# A nanobody loop against the helices of an EthD domain

A glycine, the one residue with no side chain, sits in a helix of our target, an EthD domain-containing protein. Around it lie two lysines, an arginine and a patch of hydrophobic side chains. This is the site for our binder, a nanobody of 125 residues.

Target sequence: MSYQISVCYGTPDDPAAFDEYYRTTHVPLAAKVPGLAGLSWGKCRSLDGSEPQFYAVAQLRFATEADLQQALASPEMKAAGKDVRNFATGGASMFVQQLESPLS

Starting nanobody: QVQLQESGGGLVQAGGSLRLSCAASGHTSHTETMGWFRQAPGKEREFVGAIRWSSGSTSYADSVKDRFTISRDNAKNTVYLEMNNLKPEDTAVYYCAATDSFYAAYYLAKQYDYWGQGTQVTVSS

Modelled complex:
Amino acid sequence: MSYQISVCYGTPDDPAAFDEYYRTTHVPLAAKVPGLAGLSWGKCRSLDGSEPQFYAVAQLRFATEADLQQALASPEMKAAGKDVRNFATGGASMFVQQLESPLS
Amino acid sequence: QVQLQESGGGLVQAGGSLRLSCAASGHTSHTETMGWFRQAPGKEREFVGAIRWSSGSTSYADSVKDRFTISRDNAKNTVYLEMNNLKPEDTAVYYCAATDSFYAAYYLAKQYDYWGQGTQVTVSS
């Protein structure tokens, strides 16, 4: 069993500025979060060509619930979360999952 | 530099209602989540509920869900906690808190940077 925090970003006012800032500034801050088993992100595209519900989604993965809880309480997570206002002009939402992995 | 001031606490009989206010001042553009916590004598501070300033989305601890309501007044930079059907176990000092972190687990007190001084709520049986 593993755990994941997902962060979904709405369409920003300036997508090029979002992309540059996220890659060069935000990702390094998020990477400092303790206990990460993985960190990924990508811009979204709808299967039917319409505007996607979210502009981009990021995943922070943890091997155990204890690692997730320590990360959520960490100063590094707080600092990364404070940085969101610097780029996420279209808003952000965040949720947690316990992952089921039927194929592995 | 956000200052928070709670008001509206007092003594009320079980089954009664109170409304608490939390007025924010200073750099209020740096607040994303406003939370309410409470601490009864001899107990740890516990989460009551929170509101995301930008969206108005609210969340509550299970023990107060359906009895407490959080709302905001953007013009006054004020958040309210409306407490209904109060019980003796709701007796505590109630604290308002704020953070500008989007990743904060809003139910964790350590994620909040700014705190008010607290207001006493006493529910008599």
């Amino acid at each position: 069993m593993s755990y994941q925090i997902s962060v979904c970003y709405g369409t920003p006012d300036d997508p090029a500025a979002f992309d540059e800032y996220y890659r060069t500034t935000h990702v390094p801050l998020a990477a400092k979060v303790p206990g990460l088993a993985g960190l990924s992100w990508g811009k979204c595209r709808s299967l039917d060509g319409s505007e996607p519900q979210f502009y981009a989604v990021a995943q922070l993965r943890f091997a155990t619930e204890a690692d997730l809880q320590q990360a959520l309480a960490s100063p590094e997570m707080k600092a990364a979360g404070k940085d969101v206002r610097n780029f996420a002009t279209g808003g952000a939402s965040m949720f947690v999952q316990q992952l089921e992995s039927p194929l592995s | 530099q956000v200052q928070l001031q709670e008001s509206g606490g007092g003594l009320v009989q079980a089954g009664g209602s109170l409304r608490l206010s939390c007025a924010a001042s200073g750099h209020t553009s740096h607040t994303e989540t406003m939370g309410w916590f409470r601490q009864a004598p001899g107990k740890e501070r516990e989460f009551v509920g929170a509101i995301r300033w930008s969206s108005g989305s609210t969340s509550y601890a299970d023990s107060v869900k359906d009895r407490f309501t959080i709302s905001r007044d953007n013009a006054k930079n004020t958040v309210y906690l409306e407490m209904n059907n109060l019980k003796p176990e709701d007796t505590a000092v109630y604290y308002c808190a704020a953070t500008d972190s989007f990743y904060a687990a809003y139910y964790l007190a350590k994620q909040y940077d700014y705190w008010g001084q607290g207001t006493q709520v006493t529910v008599s049986s």

Numbering runs sequentially along each chain and follows no antibody convention. The structures and binding outcomes here are all computational predictions, not experimental measurements.

The glycine is target G81, and the nanobody meets it with CDR3, its third binding loop. Binder F102 forms a backbone hydrogen bond with it, while binder Y103 lies among the surrounding side chains. Each trial makes one or two swaps in the parent, meaning the best design so far.

## CDR3 and the target's basic helix

Binder Y107 grazes target Q69 and L72, while binder D113 forms salt bridges with target K78 and K82. Are Y107→G and D113→E likely to make the nanobody stickier? No, it is predicted to be far less sticky, and the parent stays. The variant cannot be placed reliably on the target. Glycine may loosen the loop, or the longer glutamate may misplace its charge, but this pair cannot separate the two.

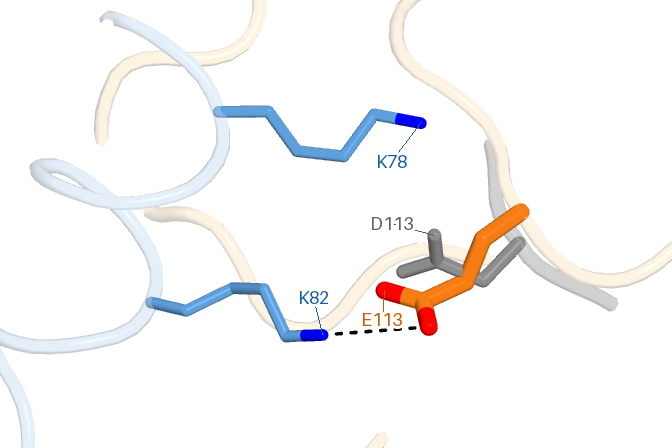
D113→E beside target K78 and K82, with the old side chain in gray, the new one in orange and target residues in blue. Dashes in these pictures mark polar contacts in a single prediction; the text follows the consensus of the predictions, so the two can differ.

Binder T99 has no lasting contact with the target, and Y107 only brushes it. Might T99→S with Y107→F be expected to bind more poorly? No, predicted binding is similar, and neither swap is kept. S99 stays out of contact, F107 grazes target Q69, and binder F102 adds packing against target G81 and M94. The hydroxyl of Y107 appears dispensable.

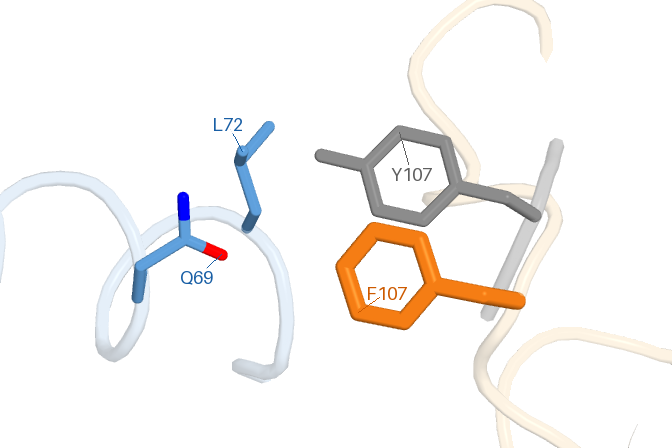
Y107→F with target Q69 and L72.

Binder S101 rests against target K78, G81 and K82, hydrogen bonding to the backbone of both lysines. Does binding rise after S101→Q? No, it is predicted to fall, so serine stays. No dependable bound arrangement emerges. Glutamine can also donate hydrogen bonds, but it may be too long to make them so close to the helix.

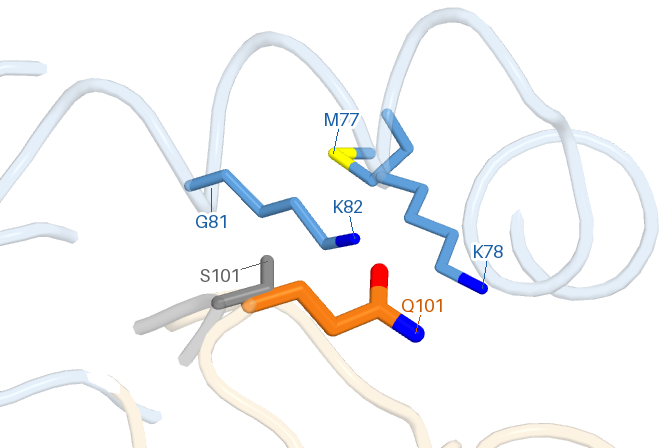
S101→Q with target M77, K78, G81 and K82.

Next to that serine, binder D100 leans on target K82 and forms salt bridges with K82 and R85. Do D100→Y and S101→R damage binding? They do: modeled binding suffers badly, and both are dropped. Again the variant has no trustworthy placement. Removing an acid and adding a base beside a positive patch could cause repulsion, and two bulky side chains could crowd the helix.

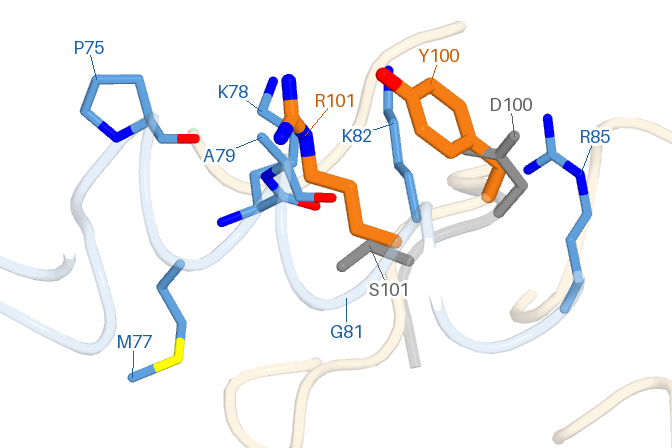
S101→R and D100→Y laid onto the parent's pose, with target residues including K78, G81, K82 and R85.

## CDR1 and the contacts around target K78 and R85

Binder T33 lies in CDR1, the first binding loop, and makes no regular contact with the target. Does T33→G reduce the nanobody's hold? No, the predicted hold becomes much firmer, and this variant is the new parent. G33 is also out of contact, but binder D100 gains a backbone hydrogen bond to target R85, and binder Q111 gains one to the backbone of target S74. Binder S101 stops packing against target K82. The benefit is probably indirect: removing a branched side chain may let CDR3 settle differently.

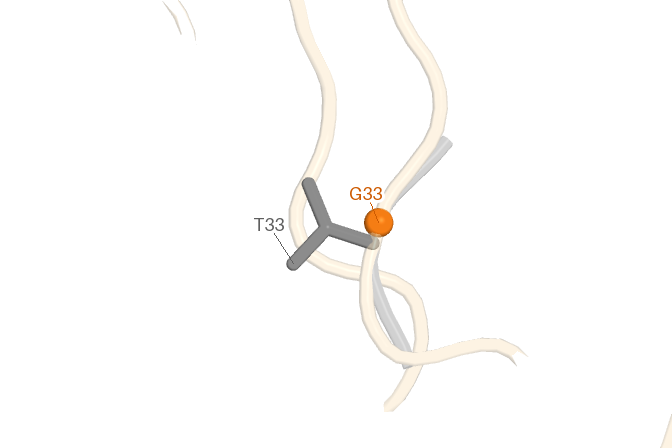
T33→G, with no target residue near enough to be drawn.

Binder S101 now touches target K78 and G81 and hydrogen bonds to the K78 backbone. Should S101→A bind worse than the parent? Yes, it is predicted to bind far worse, and it is set aside. A101 rests against target K82 instead, without the hydrogen bond. Binder D100 also loses its backbone bond to target R85, and binder L108 and Q111 both let go of target L72. Alanine is serine minus its hydroxyl, so that group probably helps seat the loop.

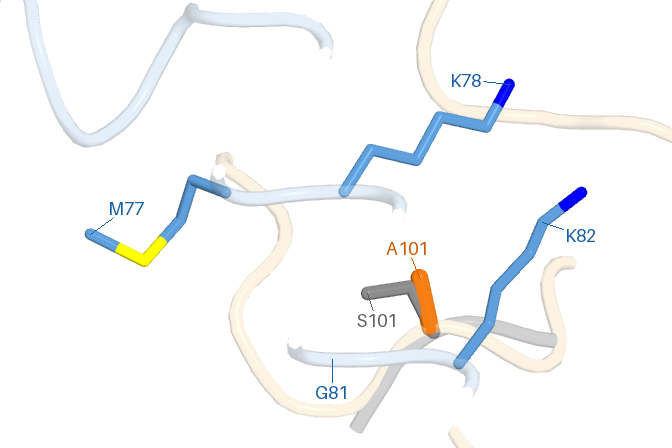
S101→A with target M77, K78, G81 and K82.

Further along CDR3, binder A109 has no persistent target contact, and binder K110 uses its backbone to hydrogen bond with target K78. Are A109→Q and K110→E likely to make the nanobody stickier? Yes, it is predicted to be stickier, and both swaps join the parent. Q109 remains out of contact and E110 keeps the backbone bond, so the contacts do not explain the gain. An acid may suit the nearby target lysines, but either swap could be responsible.

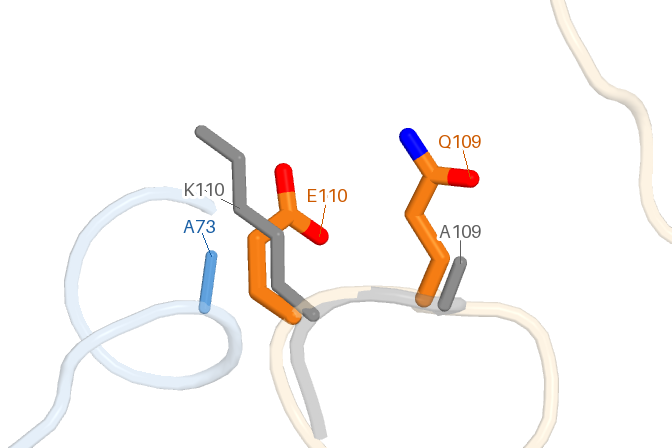
K110→E and A109→Q with target A73.

Back in CDR1, binder H30 lies against target R85 and hydrogen bonds to it. Might H30→L be expected to bind more poorly? Yes, poorer binding is expected, and histidine stays. L30 preserves the packing but loses the bond, while binder A105 gains contact with target L72. Histidine's ring nitrogen can accept a hydrogen bond from arginine, which likely makes it a better partner than a plain hydrocarbon.

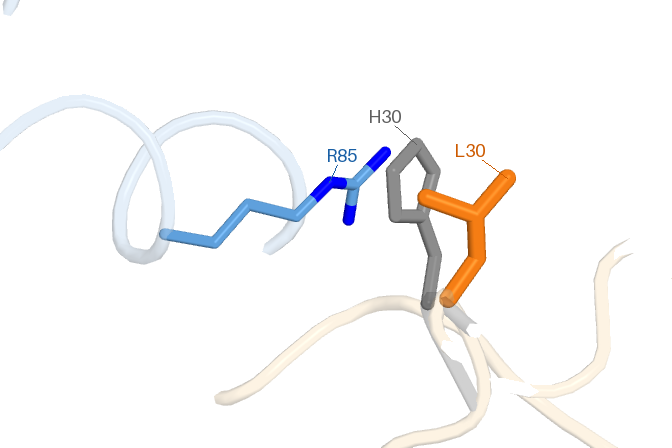
H30→L beside target R85.

## The aromatic pair and its polar neighbors

Binder F102 bonds to the backbone of target G81 and touches target V84, A92, S93 and M94. Binder Y103 nestles among target V7, H26, M77, A80, G81, V84 and M94, hydrogen bonding to target Y9 and H26. Does binding rise after F102→Y and Y103→F? No, computed binding falls, and the parent is unchanged.

Y102 keeps the backbone bond but leaves target S93 and M94. F103 keeps its hydrophobic neighbors but loses target Y9 and H26, and binder D113 no longer packs against target K78. The missing hydroxyl at 103 is a plausible cause, since it satisfies polar groups in a greasy pocket, though the swap at 102 may contribute.

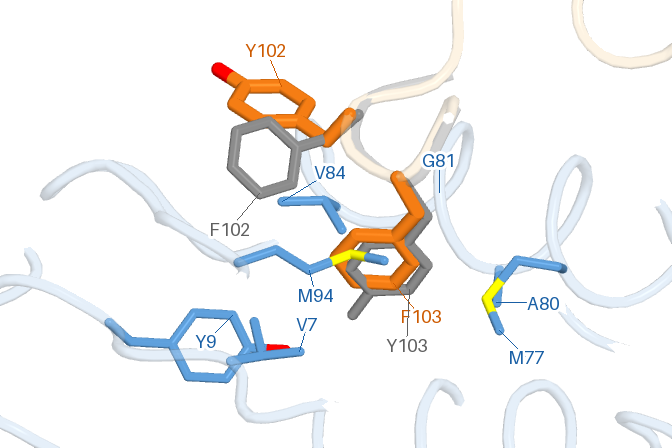
Y103→F and F102→Y with target residues including V7, Y9, M77, V84 and M94.

Binder Y107 still skims target Q69 and L72, and binder D113 lies against target K78 while pairing with the charges of K78 and K82. Do Y107→N and D113→N damage binding? They do: predicted binding suffers greatly, and neither is kept. N107 has no lasting contact and N113 merely brushes target K78, although binder F102 gains packing on target G81. Asparagine is shaped like aspartate but uncharged, which points to the lost salt bridges. Losing the ring at 107 could matter too.

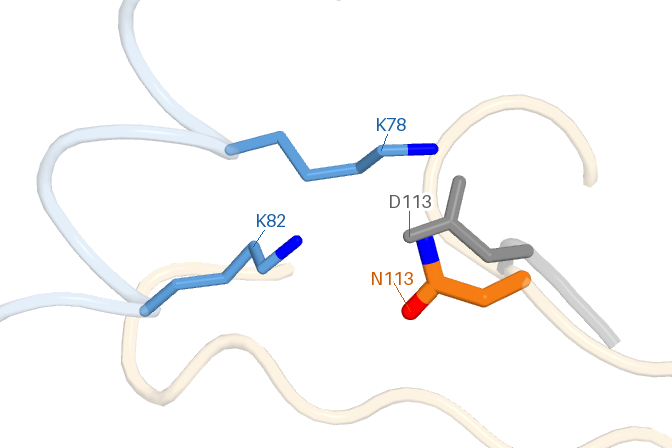
D113→N with target K78 and K82.

In the parent that now carries Q109 and E110, binder S101 still touches target K78 and G81 and bonds to the K78 backbone. Does S101→A reduce the hold here? Yes, the modeled hold is sharply reduced, and serine remains. This time alanine preserves the packing, but the hydrogen bond is gone, as is the one from binder Q111 to the backbone of target A73. That strengthens the inference that this position needs a hydroxyl as well as a small size.

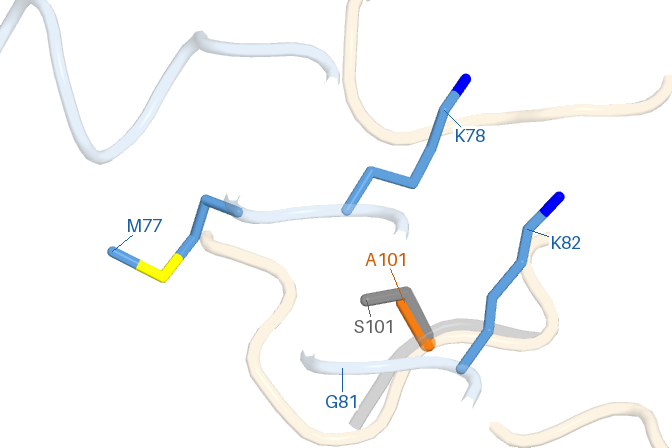
S101→A among target M77, K78, G81 and K82.

Binder D100 now rests on target K82 and bonds through its backbone to target R85, while the backbone of binder E110 bonds to target K78. Should D100→E with E110→K bind worse than the parent? No, it is predicted to bind about the same, and the parent stands. Both positions retain those contacts, though binder D113 loses its packing on target K78. Backbone bonds can survive a change of side chain, which may explain the tolerance. Unless the swaps offset each other, the charge at 110 matters little.

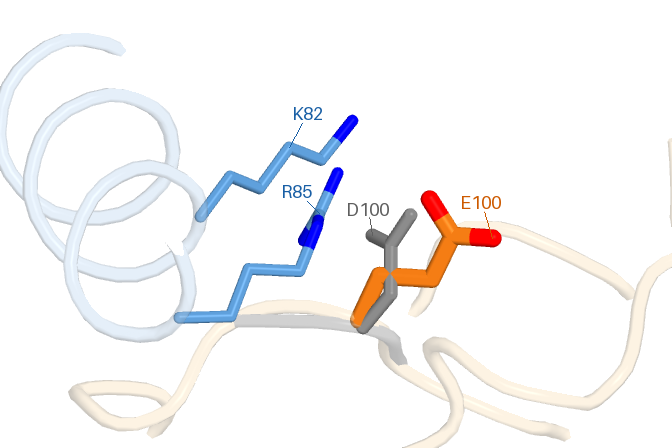
D100→E with target K82 and R85.

## CDR3 along target L72, A73 and K78

Binder Y106 makes no consistent target contact, while binder L108 sits against target L72 and A73. Are Y106→L and L108→I likely to make the nanobody stickier? Yes, it is expected to be stickier, and both swaps are carried forward. L106 stays off the target and I108 touches the same residues, so the contacts offer no clear explanation. Isoleucine's branching may fit this nonpolar patch better, or leucine at 106 may favor the loop's bound shape.

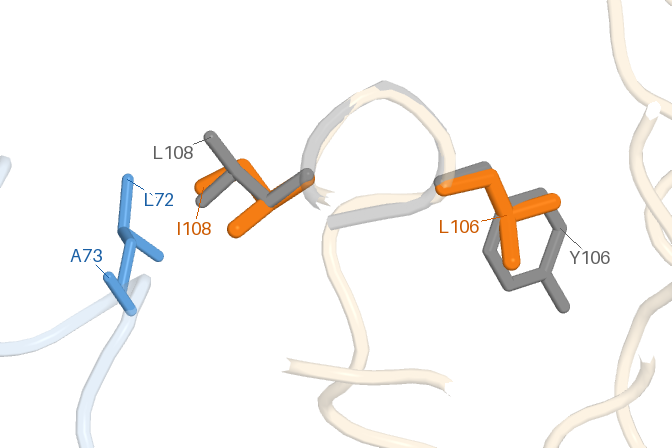
L108→I and Y106→L with target L72 and A73.

In this parent, binder D100 simply leans on target K82, and binder D113 keeps its salt bridges to target K78 and K82. Might D100→T with D113→Y be expected to bind more poorly? Yes, much poorer binding is expected, so both aspartates stay. T100 only grazes target G81, K82 and R85. Y113 lies against both lysines and bonds to the K78 backbone, and binder F102 picks up target M94. These additions apparently cannot make up for removing two negative charges beside a basic helix.

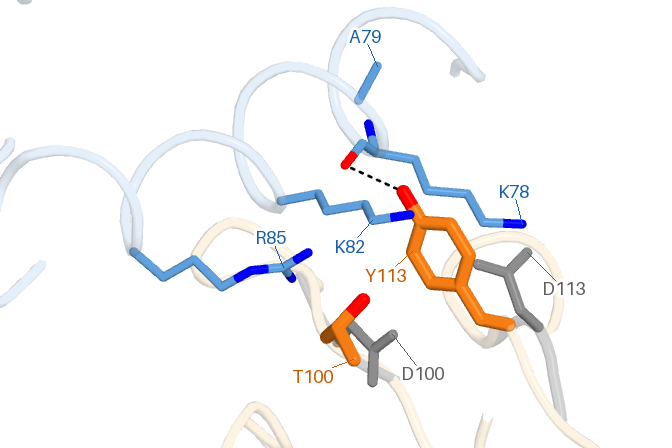
D113→Y and D100→T with target K78, A79, K82 and R85.

Binder E110 bonds through its backbone to target K78, which binder Y112 touches only lightly. Does binding rise after E110→L and Y112→G? No, it is predicted to fall steeply, and the pair is discarded. The modeled complex is too uncertain to show new contacts. Y112 may brace the loop from within in a way glycine cannot, although leucine at 110 may share the blame.

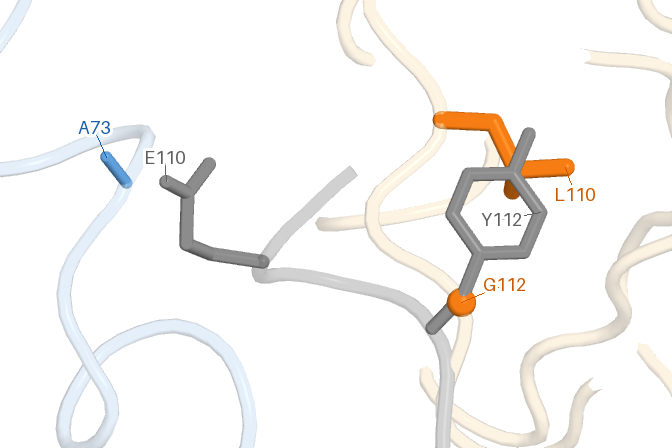
E110→L and Y112→G laid onto the parent's pose, with target A73.

Binder Y103 fills its pocket and bonds to target Y9 and H26. Binder Q111 touches target K78 and hydrogen bonds to the backbone of target L72, A73 and S74. Do Y103→I and Q111→K damage binding? They do: computed binding suffers severely, and the parent stays. No convincing placement remains. Isoleucine lacks tyrosine's reach and hydroxyl, while lysine replaces an amide with a positive charge beside target K78. Either could undo the fit.

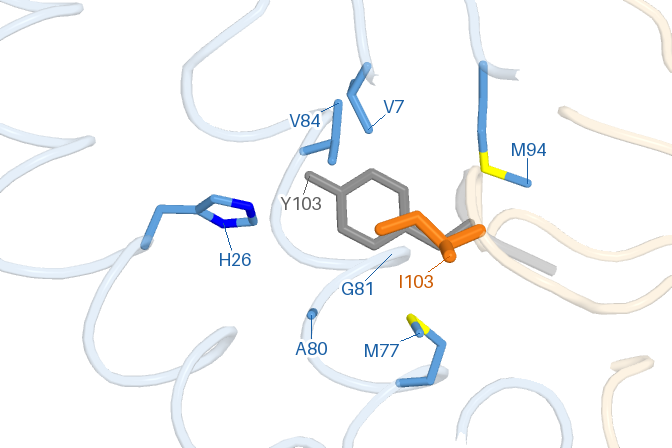
Y103→I with target V7, H26, M77, A80, G81, V84 and M94.

E110→D shortens the binder side chain whose backbone bonds to target K78. Does it reduce the hold? No, the predicted hold is essentially unaffected, and E110 is retained. D110 makes the same bond, as lysine and glutamate do, which suggests that the main chain does the work here.

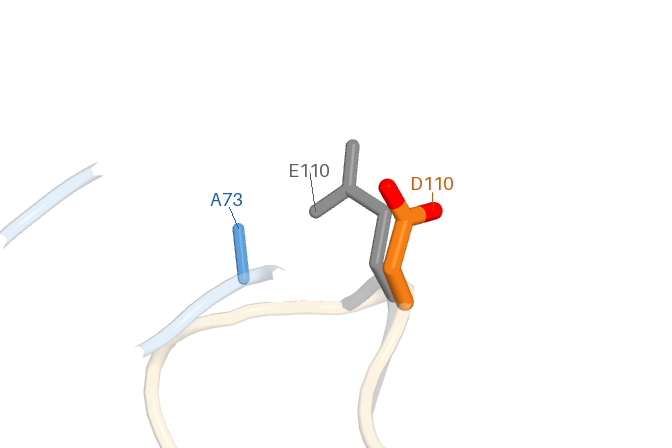
E110→D with target A73.

Binder Y107 brushes target Q69 and L72, and binder I108 covers target L72 and A73. Should Y107→H with I108→V bind worse than the parent? Yes, it is predicted to bind worse, and neither swap is kept. H107 grazes only Q69, and V108 reaches only A73. Binder A105 gains contact with target L72, but binder Q111 loses its bond to the backbone of target A73. The smaller side chains may cover this patch less well, though their separate effects are unknown.

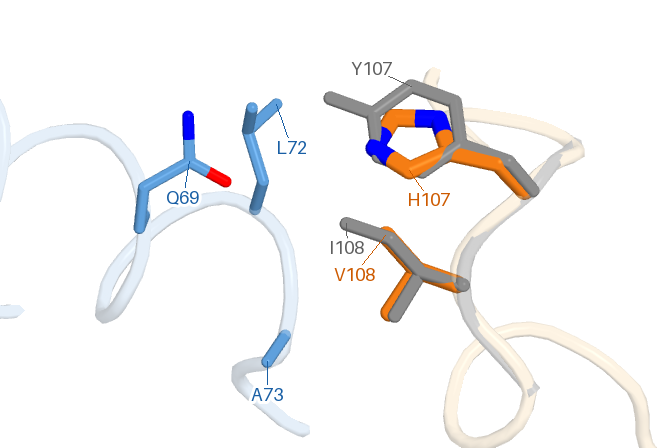
I108→V and Y107→H with target Q69, L72 and A73.

## The interface as a whole

The best design carries T33→G, Y106→L, L108→I, A109→Q and K110→E. It is predicted to bind far better than the starting nanobody, and its interface is modeled with confidence.

Final sequence: QVQLQESGGGLVQAGGSLRLSCAASGHTSHTEGMGWFRQAPGKEREFVGAIRWSSGSTSYADSVKDRFTISRDNAKNTVYLEMNNLKPEDTAVYYCAATDSFYAALYIQEQYDYWGQGTQVTVSS

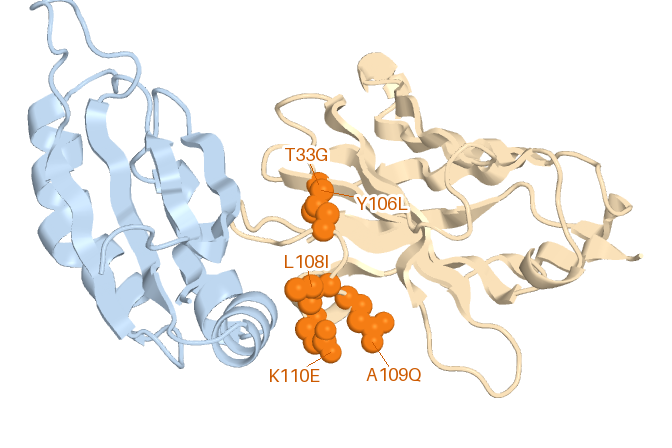
The whole final complex, with the target in pale blue, the binder in pale orange and the side chains that differ from the start as orange spheres.

The predictions favor a binder whose CDR3 sits close against target G81. At binder position 101, that means serine, small and able to bond to the helix backbone. Beside it, they favor phenylalanine at 102 and tyrosine at 103, whose ring fills the hydrophobic pocket while its hydroxyl reaches target Y9 and H26.

Around this core, the favored designs meet target K78 and K82 with aspartate at 113, keep an acid at 100, and offer target R85 a histidine at 30. Glutamine at 111 bonds to the target backbone, and isoleucine at 108 covers target L72 and A73. Position 110 accepts several charged side chains. Away from direct contact, glycine at 33 gives a large predicted gain on its own.

The models argue against removing the hydroxyl or adding bulk at 101, and against leucine at 30. On the less specific evidence of paired swaps, they also discourage neutralizing 113, replacing the tyrosine at 103, and trading the rings at 107 or 112 for glycine, however lightly those rings touch the target.